Designing a nanobody against a PqqD family protein

The target is a PqqD family protein from a Candidatus Helarchaeota archaeon.

Target sequence: MAKLKLSEDVEIEEKEEYISRELGAVLVNYQTTKFYETNDTGTFIIKLIQGSKTTDEIVEAICAEYEVDEATAQEDFDEFIGKLQQYELIEG

Starting nanobody, numbered sequentially: QVQLQESGGGLVQAGGSLRLSCAASGRTSSINAMGWFRKAPGKEREFVAAILLIIDRIYYADSVKGRFAFSRDNAKNTVYLQMNSLKPEDTAVYYCVALTGGDAALRDENDYDYWGQGTQVTVSS

Structure prediction before any mutation:
Amino acid sequence: MAKLKLSEDVEIEEKEEYISRELGAVLVNYQTTKFYETNDTGTFIIKLIQGSKTTDEIVEAICAEYEVDEATAQEDFDEFIGKLQQYELIEG
Amino acid sequence: QVQLQESGGGLVQAGGSLRLSCAASGRTSSINAMGWFRKAPGKEREFVAAILLIIDRIYYADSVKGRFAFSRDNAKNTVYLQMNSLKPEDTAVYYCVALTGGDAALRDENDYDYWGQGTQVTVSS
């Protein structure tokens, strides 16, 4: 069972309502300044990663929360994680 | 699209100060970050400082931290770089930069969509 974690020096900053009209967050590495803006779905996933959920548990949670099938959830999850890995925002 | 206009460069003695300005115009609501890079003769372009506007967070290169102060005036779509305790090695053309992407590295010059024409800063010893 694989577990993911945010890279060292990475913080998640949720957008403030009066600053932004869109819900979501920004992951940013304090040292490298690499950042990734994400929506509420991405924020949901990151909070599960911070809660030490396995990849399987996260995919199950996506299916339940957004009422999508497992294949769709897995594909979207993999794409999201791949982008975070590209920006060195996540390990594992 | 977006246009950036720098001002405030010049000649100053070591230990002195200068304040750079960069005014943005055009489709400024799409800007997610603004900042400064510099290019000295014979050197690669170098990150100086930037603000990630969507979370109001400022970042500096280690070489300028504590000496340079970044600020902004949201009403005028203008950012400033207050440069104190200037050294001869700060001599460069300073470029204002902006990006509109949702995923980038603020220190990576290739991630910036818009560049000003540059303003010369010369620090004499």
């Amino acid at each position: 069972m694989a577990k993911l974690k945010l890279s060292e020096d990475v913080e998640i900053e949720e957008k403030e309502e009066y600053i932004s009209r869109e819900l979501g967050a920004v992951l940013v590495n304090y040292q490298t300044t690499k950042f990734y803006e994400t929506n509420d779905t991405g924020t949901f996933i990151i909070k599960l990663i911070q809660g030490s959920k396995t990849t399987d548990e996260i995919v199950e949670a996506i299916c339940a929360e957004y009422e999508v099938d497992e294949a769709t959830a897995q594909e979207d999850f993999d794409e999201f994680i791949g982008k975070l890995q590209q920006y060195e925002l996540i390990e594992g | 699209q977006v246009q950036l206009q720098e001002s405030g460069g010049g000649l100053v003695q070591a230990g002195g100060s200068l304040r750079l300005s960069c005014a943005a115009s055009g489709r400024t609501s799409s800007i997610n970050a603004m900042g400064w890079f510099r290019k000295a003769p014979g050197k690669e372009r170098e990150f100086v400082a930037a603000i990630l506007l969507i979370i109001d967070r400022i970042y500096y290169a280690d070489s300028v931290k504590g000496r340079f102060a970044f600020s902004r005036d949201n009403a005028k779509n203008t950012v400033y770089l207050q440069m104190n305790s200037l050294k001869p090695e700060d001599t460069a053309v300073y470029y204002c930069v902006a990006l509109t992407g949702g995923d980038a590295a603020l220190r990576d010059e290739n991630d910036y969509d818009y560049w000003g024409q540059g303003t010369q800063v010369t620090v004499s010893s």

Every structure and binding outcome described here is computed rather than measured.

The first design makes two changes in the binder's CDR2, L52M and I55F. Leu52 rests against the target's Phe35, and Ile55 against its Glu13 and Val26. The variant shows reduced predicted binding, so the starting sequence remains the template for further changes. No reliable binding mode emerges. Both replacements are hydrophobic, which suggests that shape matters, although either could be responsible.

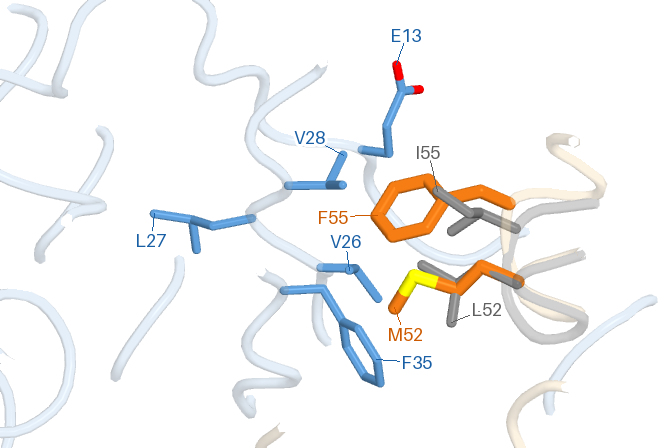
L52M and I55F, overlaid on the template's pose near target Glu13, Val26 and Phe35, with old side chains gray, new ones orange and target residues blue. The close-ups each come from a single predicted structure, whose polar contacts are dashed; some don't hold up in repeat predictions, and the text doesn't count them.

L99R alters a CDR3 leucine that also touches the target's Phe35. This variant is predicted to be a worse binder than the template and is dropped. Its position on the target is uncertain, but a charged group is plausibly a poor substitute for leucine in this nonpolar contact.

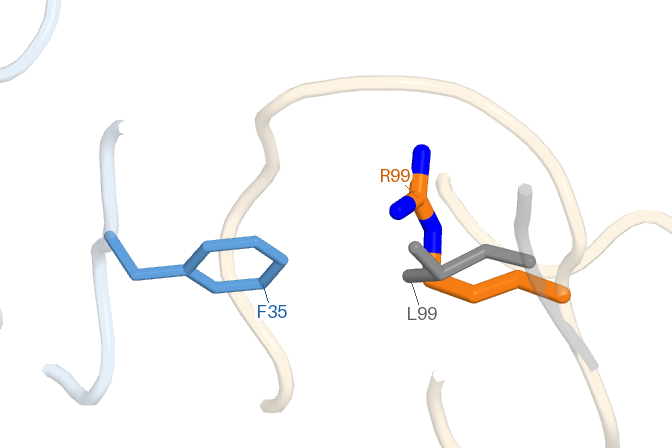
L99R beside target Phe35.

A104D replaces a CDR3 alanine that lies against the target's Phe35 and shares a main-chain hydrogen bond with it. The change leaves the nanobody about as good a binder in the model and is not adopted. Aspartate keeps both interactions, while the binder's Asp103 gains a hydrogen bond to target Lys34 involving the backbone. Preserved main-chain pairing may explain the tolerance.

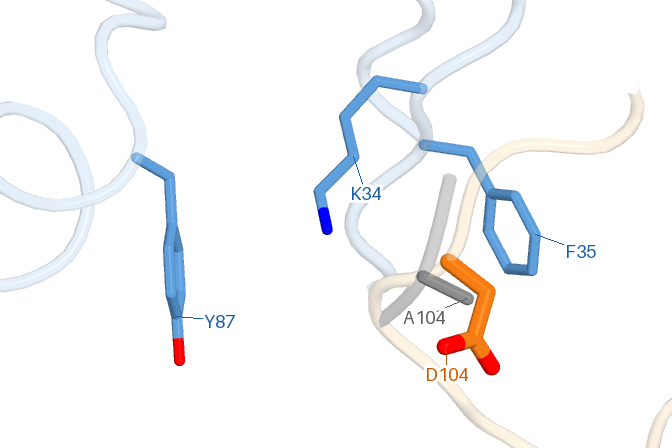
A104D with target Lys34, Phe35 and Tyr87.

L52R returns to the CDR2 leucine touching the target's Phe35, this time as a single change. It is likely a setback for binding, and leucine stays. The complex cannot be modelled with confidence. As at position 99, burying a charge against an aromatic ring may cost more than it returns.

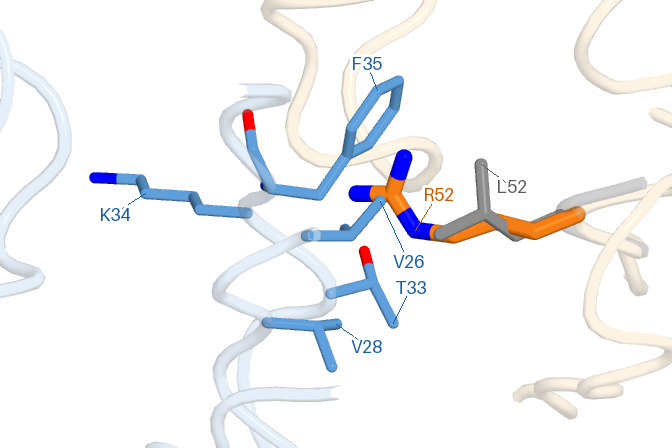
L52R, overlaid on the template's pose near target Val26, Val28 and Phe35.

In CDR3, Asp103 contacts the target's Tyr36 and Tyr87 and hydrogen-bonds to the latter. The D103V variant shows improved predicted binding and becomes the template. Valine touches both rings without the hydrogen bond. That bond may not have repaid the cost of stripping water from a short, charged side chain.

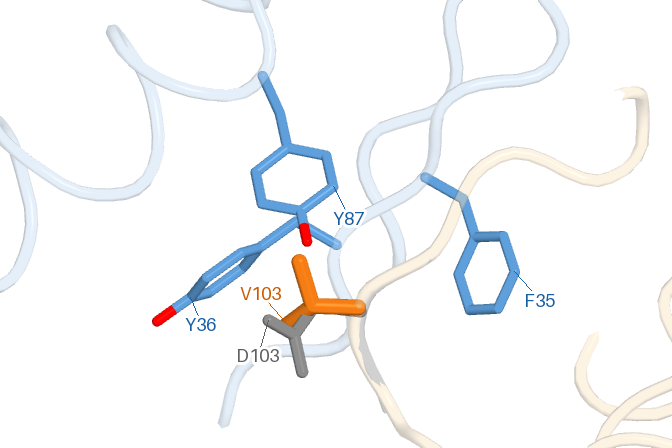
D103V with target Phe35, Tyr36 and Tyr87.

The next design combines G101A, A104M and L106I in CDR3. Gly101 only grazes the target's Phe35, Ala104 pairs with its backbone and touches its side chain, and Leu106 contacts both Phe35 and Thr33, hydrogen-bonding to the latter through the main chain. The variant is predicted to bind far worse than the template and is discarded. It has no dependable docked structure. Added bulk or altered branching could disturb the backbone pairing, but the effects cannot be separated.

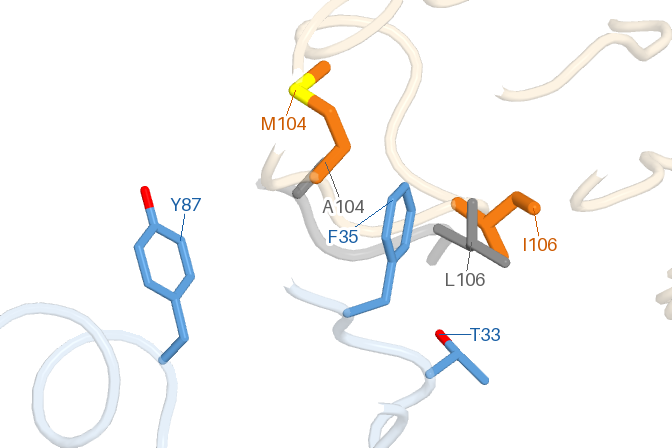
A104M and L106I near target Thr33, Phe35 and Tyr87.

A104G and A105I change neighboring CDR3 alanines, which touch the target's Phe35 and Lys34, respectively. Together they leave the nanobody a stronger predicted binder, and both enter the template. Gly104 gives up side-chain contact but retains the backbone hydrogen bond to Phe35, while Ile105 lies along Lys34. Glycine may let the loop settle, and isoleucine may cover more of the lysine's hydrocarbon stem; this design does not show which matters more.

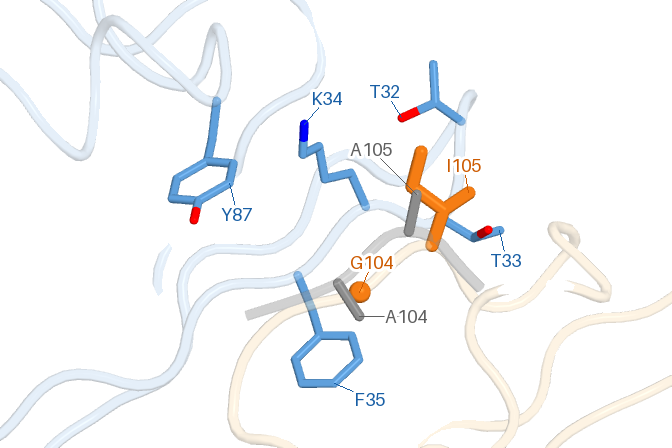
A104G and A105I with target Lys34 and Phe35.

I54S shrinks a CDR2 residue that sits against the target's Val26 and Glu37. It is likely an improvement in binding and is carried forward. Serine touches the target's Lys15, hydrogen-bonds to Glu37 and forms a main-chain hydrogen bond with Glu16. A hydroxyl suits these charged surroundings, and removing isoleucine's branch may let the two backbones meet.

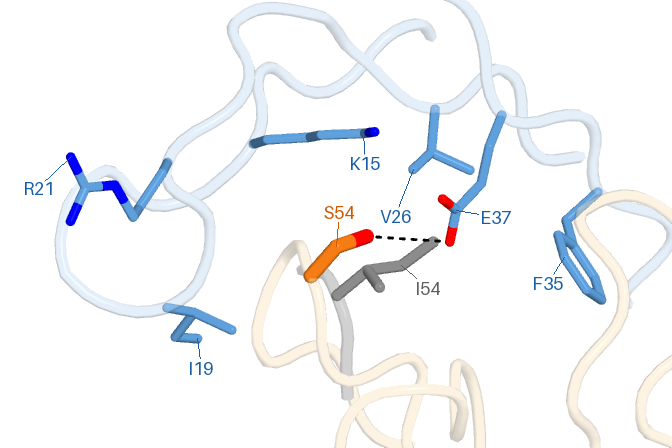
I54S with target Lys15, Val26 and Glu37.

G104Q places a long polar side chain on the CDR3 residue that pairs with the backbone of target Phe35. The variant shows sharply reduced predicted binding, and glycine is retained. No trustworthy complex is obtained. Glutamine may disturb the pairing, although the earlier tolerance of aspartate argues against a simple ban on side chains here.

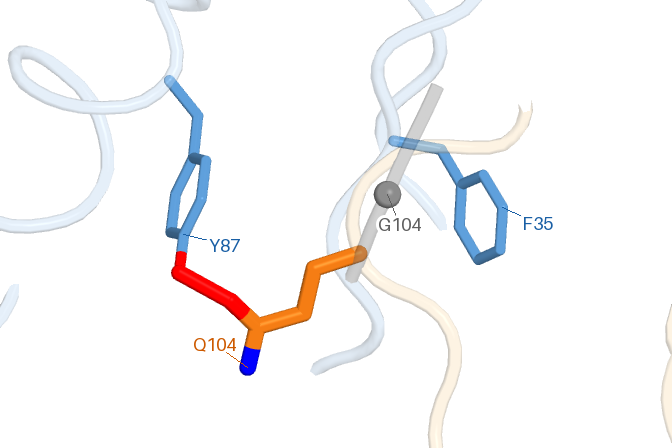
G104Q near target Phe35 and Tyr87.

Y59R replaces a CDR2 tyrosine that leans on the target's Thr33. The resulting nanobody is expected to be a worse binder than the template and is set aside. Arginine touches the target's Tyr30 instead of Thr33, suggesting that a flexible, charged chain covers this patch less well than a ring.

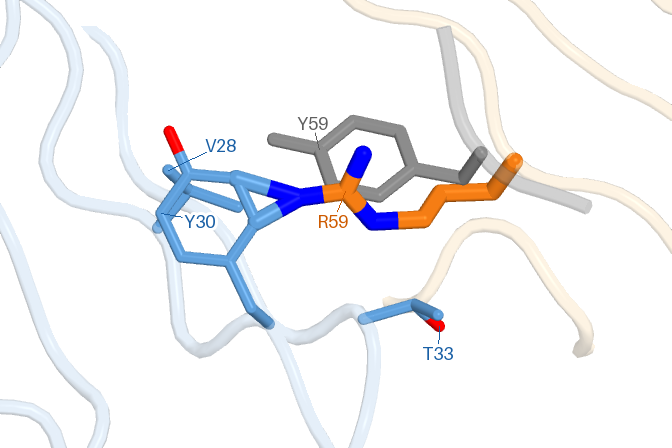
Y59R with target Val28, Tyr30 and Thr33.

S54W puts a large ring in place of the binder's serine, which contacts target Lys15, Glu16 and Glu37. The change leaves predicted binding about equally good, so serine stays. Tryptophan loses the hydrogen bond to Glu37 but lies against the target's Lys15, Val26, Phe35 and Glu37, and the binder's Leu52 reaches target Val28. The main-chain bond to Glu16 survives and may matter more than side-chain size.

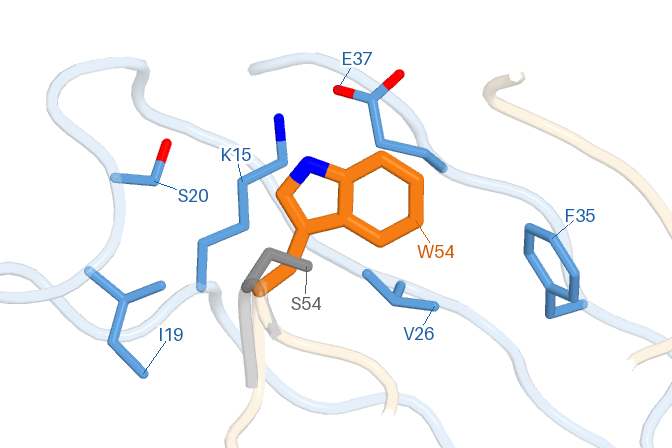
S54W with target Lys15, Val26, Phe35 and Glu37.

Another design joins S54I, G104S and I105G. In the template, Ser54 contacts the target's Lys15, Glu16 and Glu37, Gly104 pairs with its Phe35, and Ile105 covers its Lys34. The combination is likely a major setback for binding and is abandoned. The model finds no convincing placement. Restoring the less favored isoleucine at 54 probably contributes, but the CDR3 changes may also be costly.

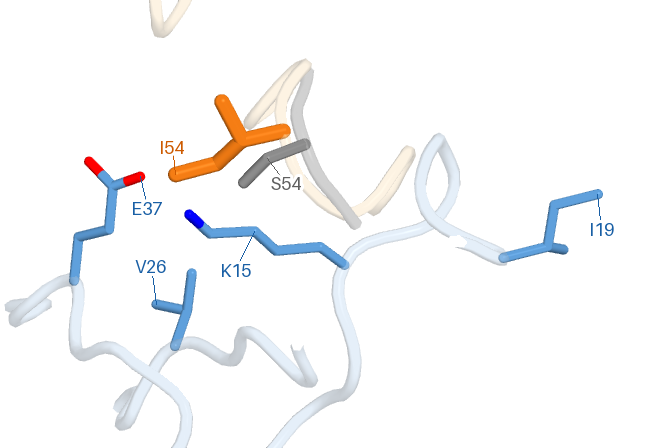
S54I near target Lys15, Val26 and Glu37.

L52F, S54T and L99K alter both binder leucines on the target's Phe35, along with the serine bonded to its Glu16 and Glu37. The variant shows greatly reduced predicted binding and is not kept. Phe52 touches the target's Val26, Val28 and Phe35, and Lys99 still reaches Phe35, but Thr54 contacts only Lys15. New binder contacts appear elsewhere: Asn32 with target Glu37, Ile55 with Lys15 and Arg57 with Glu11. These apparently fail to offset the lost hydrogen bonds at 54 or the charge at 99, though no single cause is established.

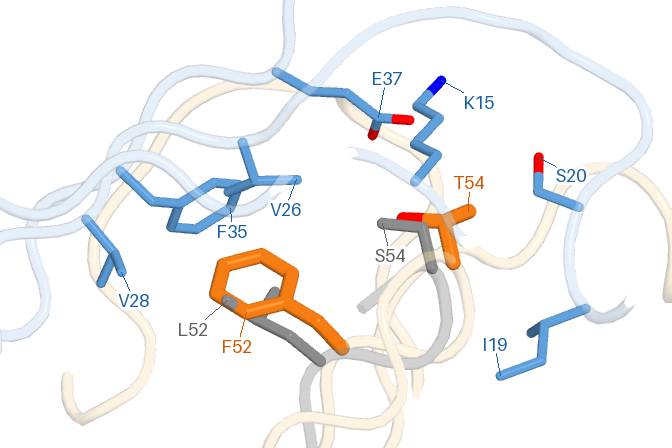
L52F and S54T with target Lys15, Val26, Val28, Phe35 and Glu37.

D56N and Y59F in CDR2 are next combined with V103E in CDR3. Asp56 hardly reaches the target's Glu16 and Ile19, Tyr59 rests on its Thr33, and Val103 touches its Tyr36 and Tyr87. This variant is predicted to be a better binder than the template and replaces it. Glu103 keeps both ring contacts, hydrogen-bonds to Tyr87 and forms a salt bridge with target Lys83, which the shorter aspartate did not make. Phe59 spans the target's Val28, Tyr30 and Thr33, while the binder's Leu52 gains Val28 and its Arg57 hydrogen-bonds to Tyr30. Asn56 remains peripheral but may ease repulsion from Glu16. Any of the three changes could contribute.

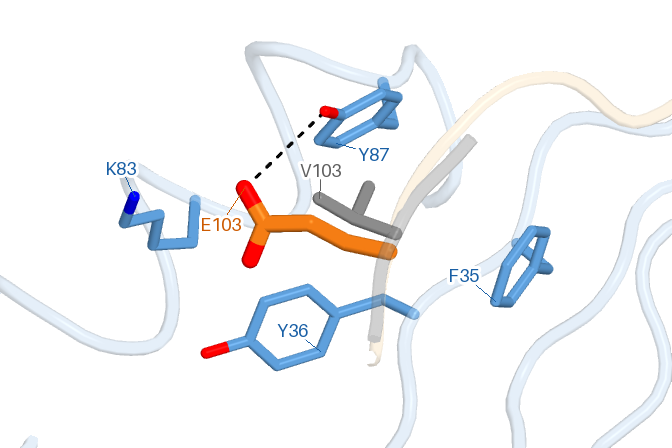
V103E with target Tyr36, Lys83 and Tyr87.

G104A restores a methyl group to the binder residue paired with target Phe35. It leaves the nanobody a weaker predicted binder, so glycine remains. Alanine keeps the backbone bond and touches Phe35, but the binder's Glu103 loses its salt bridge to Lys83 and hydrogen bond to Tyr87, and Leu52 loses Val28. Even a small side chain here seems able to shift the surrounding interface.

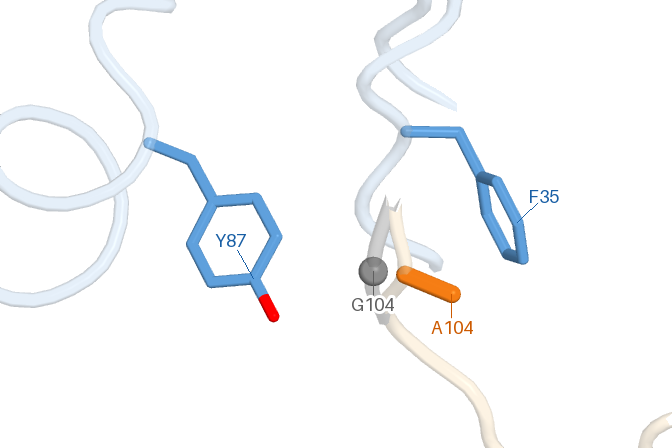
G104A with target Phe35 and Tyr87.

R107K exchanges basic residues in CDR3, where arginine touches the target's Thr33 and shares a hydrogen bond with it involving the backbone. The change is likely neutral for binding and is not adopted. Lysine preserves both interactions and adds a hydrogen bond to the main chain of target Gln31, suggesting that either long side chain serves.

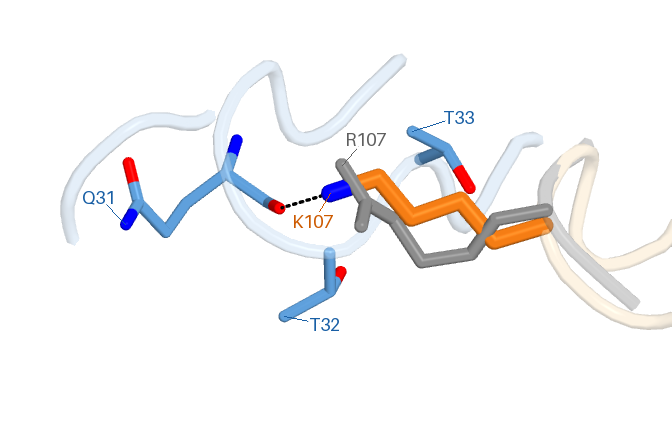
R107K with target Gln31, Thr32 and Thr33.

The best design carries I54S, D56N, Y59F, D103E, A104G and A105I. It has a confidently modelled interface and is predicted to bind far better than the starting nanobody.

Final sequence: QVQLQESGGGLVQAGGSLRLSCAASGRTSSINAMGWFRKAPGKEREFVAAILLSINRIFYADSVKGRFAFSRDNAKNTVYLQMNSLKPEDTAVYYCVALTGGEGILRDENDYDYWGQGTQVTVSS

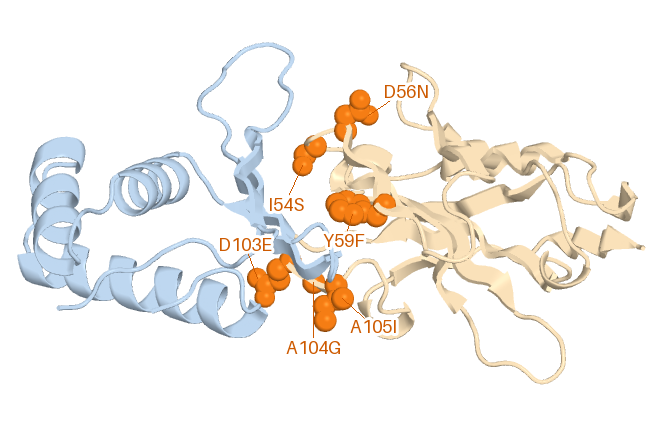
The final complex, with the target pale blue, the binder pale orange and side chains that differ from the start as orange spheres.

The predictions favor a CDR3 that pairs with the target's strand, with binder Gly102, Gly104 and Leu106 making main-chain hydrogen bonds to Glu37, Phe35 and Thr33. Glycine is preferred at 104, alongside an isoleucine at 105 covering target Lys34. At 103, valine outperforms aspartate, while the best design uses a glutamate long enough to reach target Lys83. Position 107 accepts arginine or lysine.

Around the target's Val26, Val28, Thr33 and Phe35, the favored binder surface is nonpolar: Leu52, Ile55, Leu99 and a ring at 59. Binder Arg57 borders it, meeting target Glu13 and Tyr30. Position 54 does best with serine or tryptophan, both of which allow backbone pairing with target Glu16. The predictions disfavor arginine at binder positions 52, 59 and 99, isoleucine at 54, and glutamine or even alanine in place of Gly104.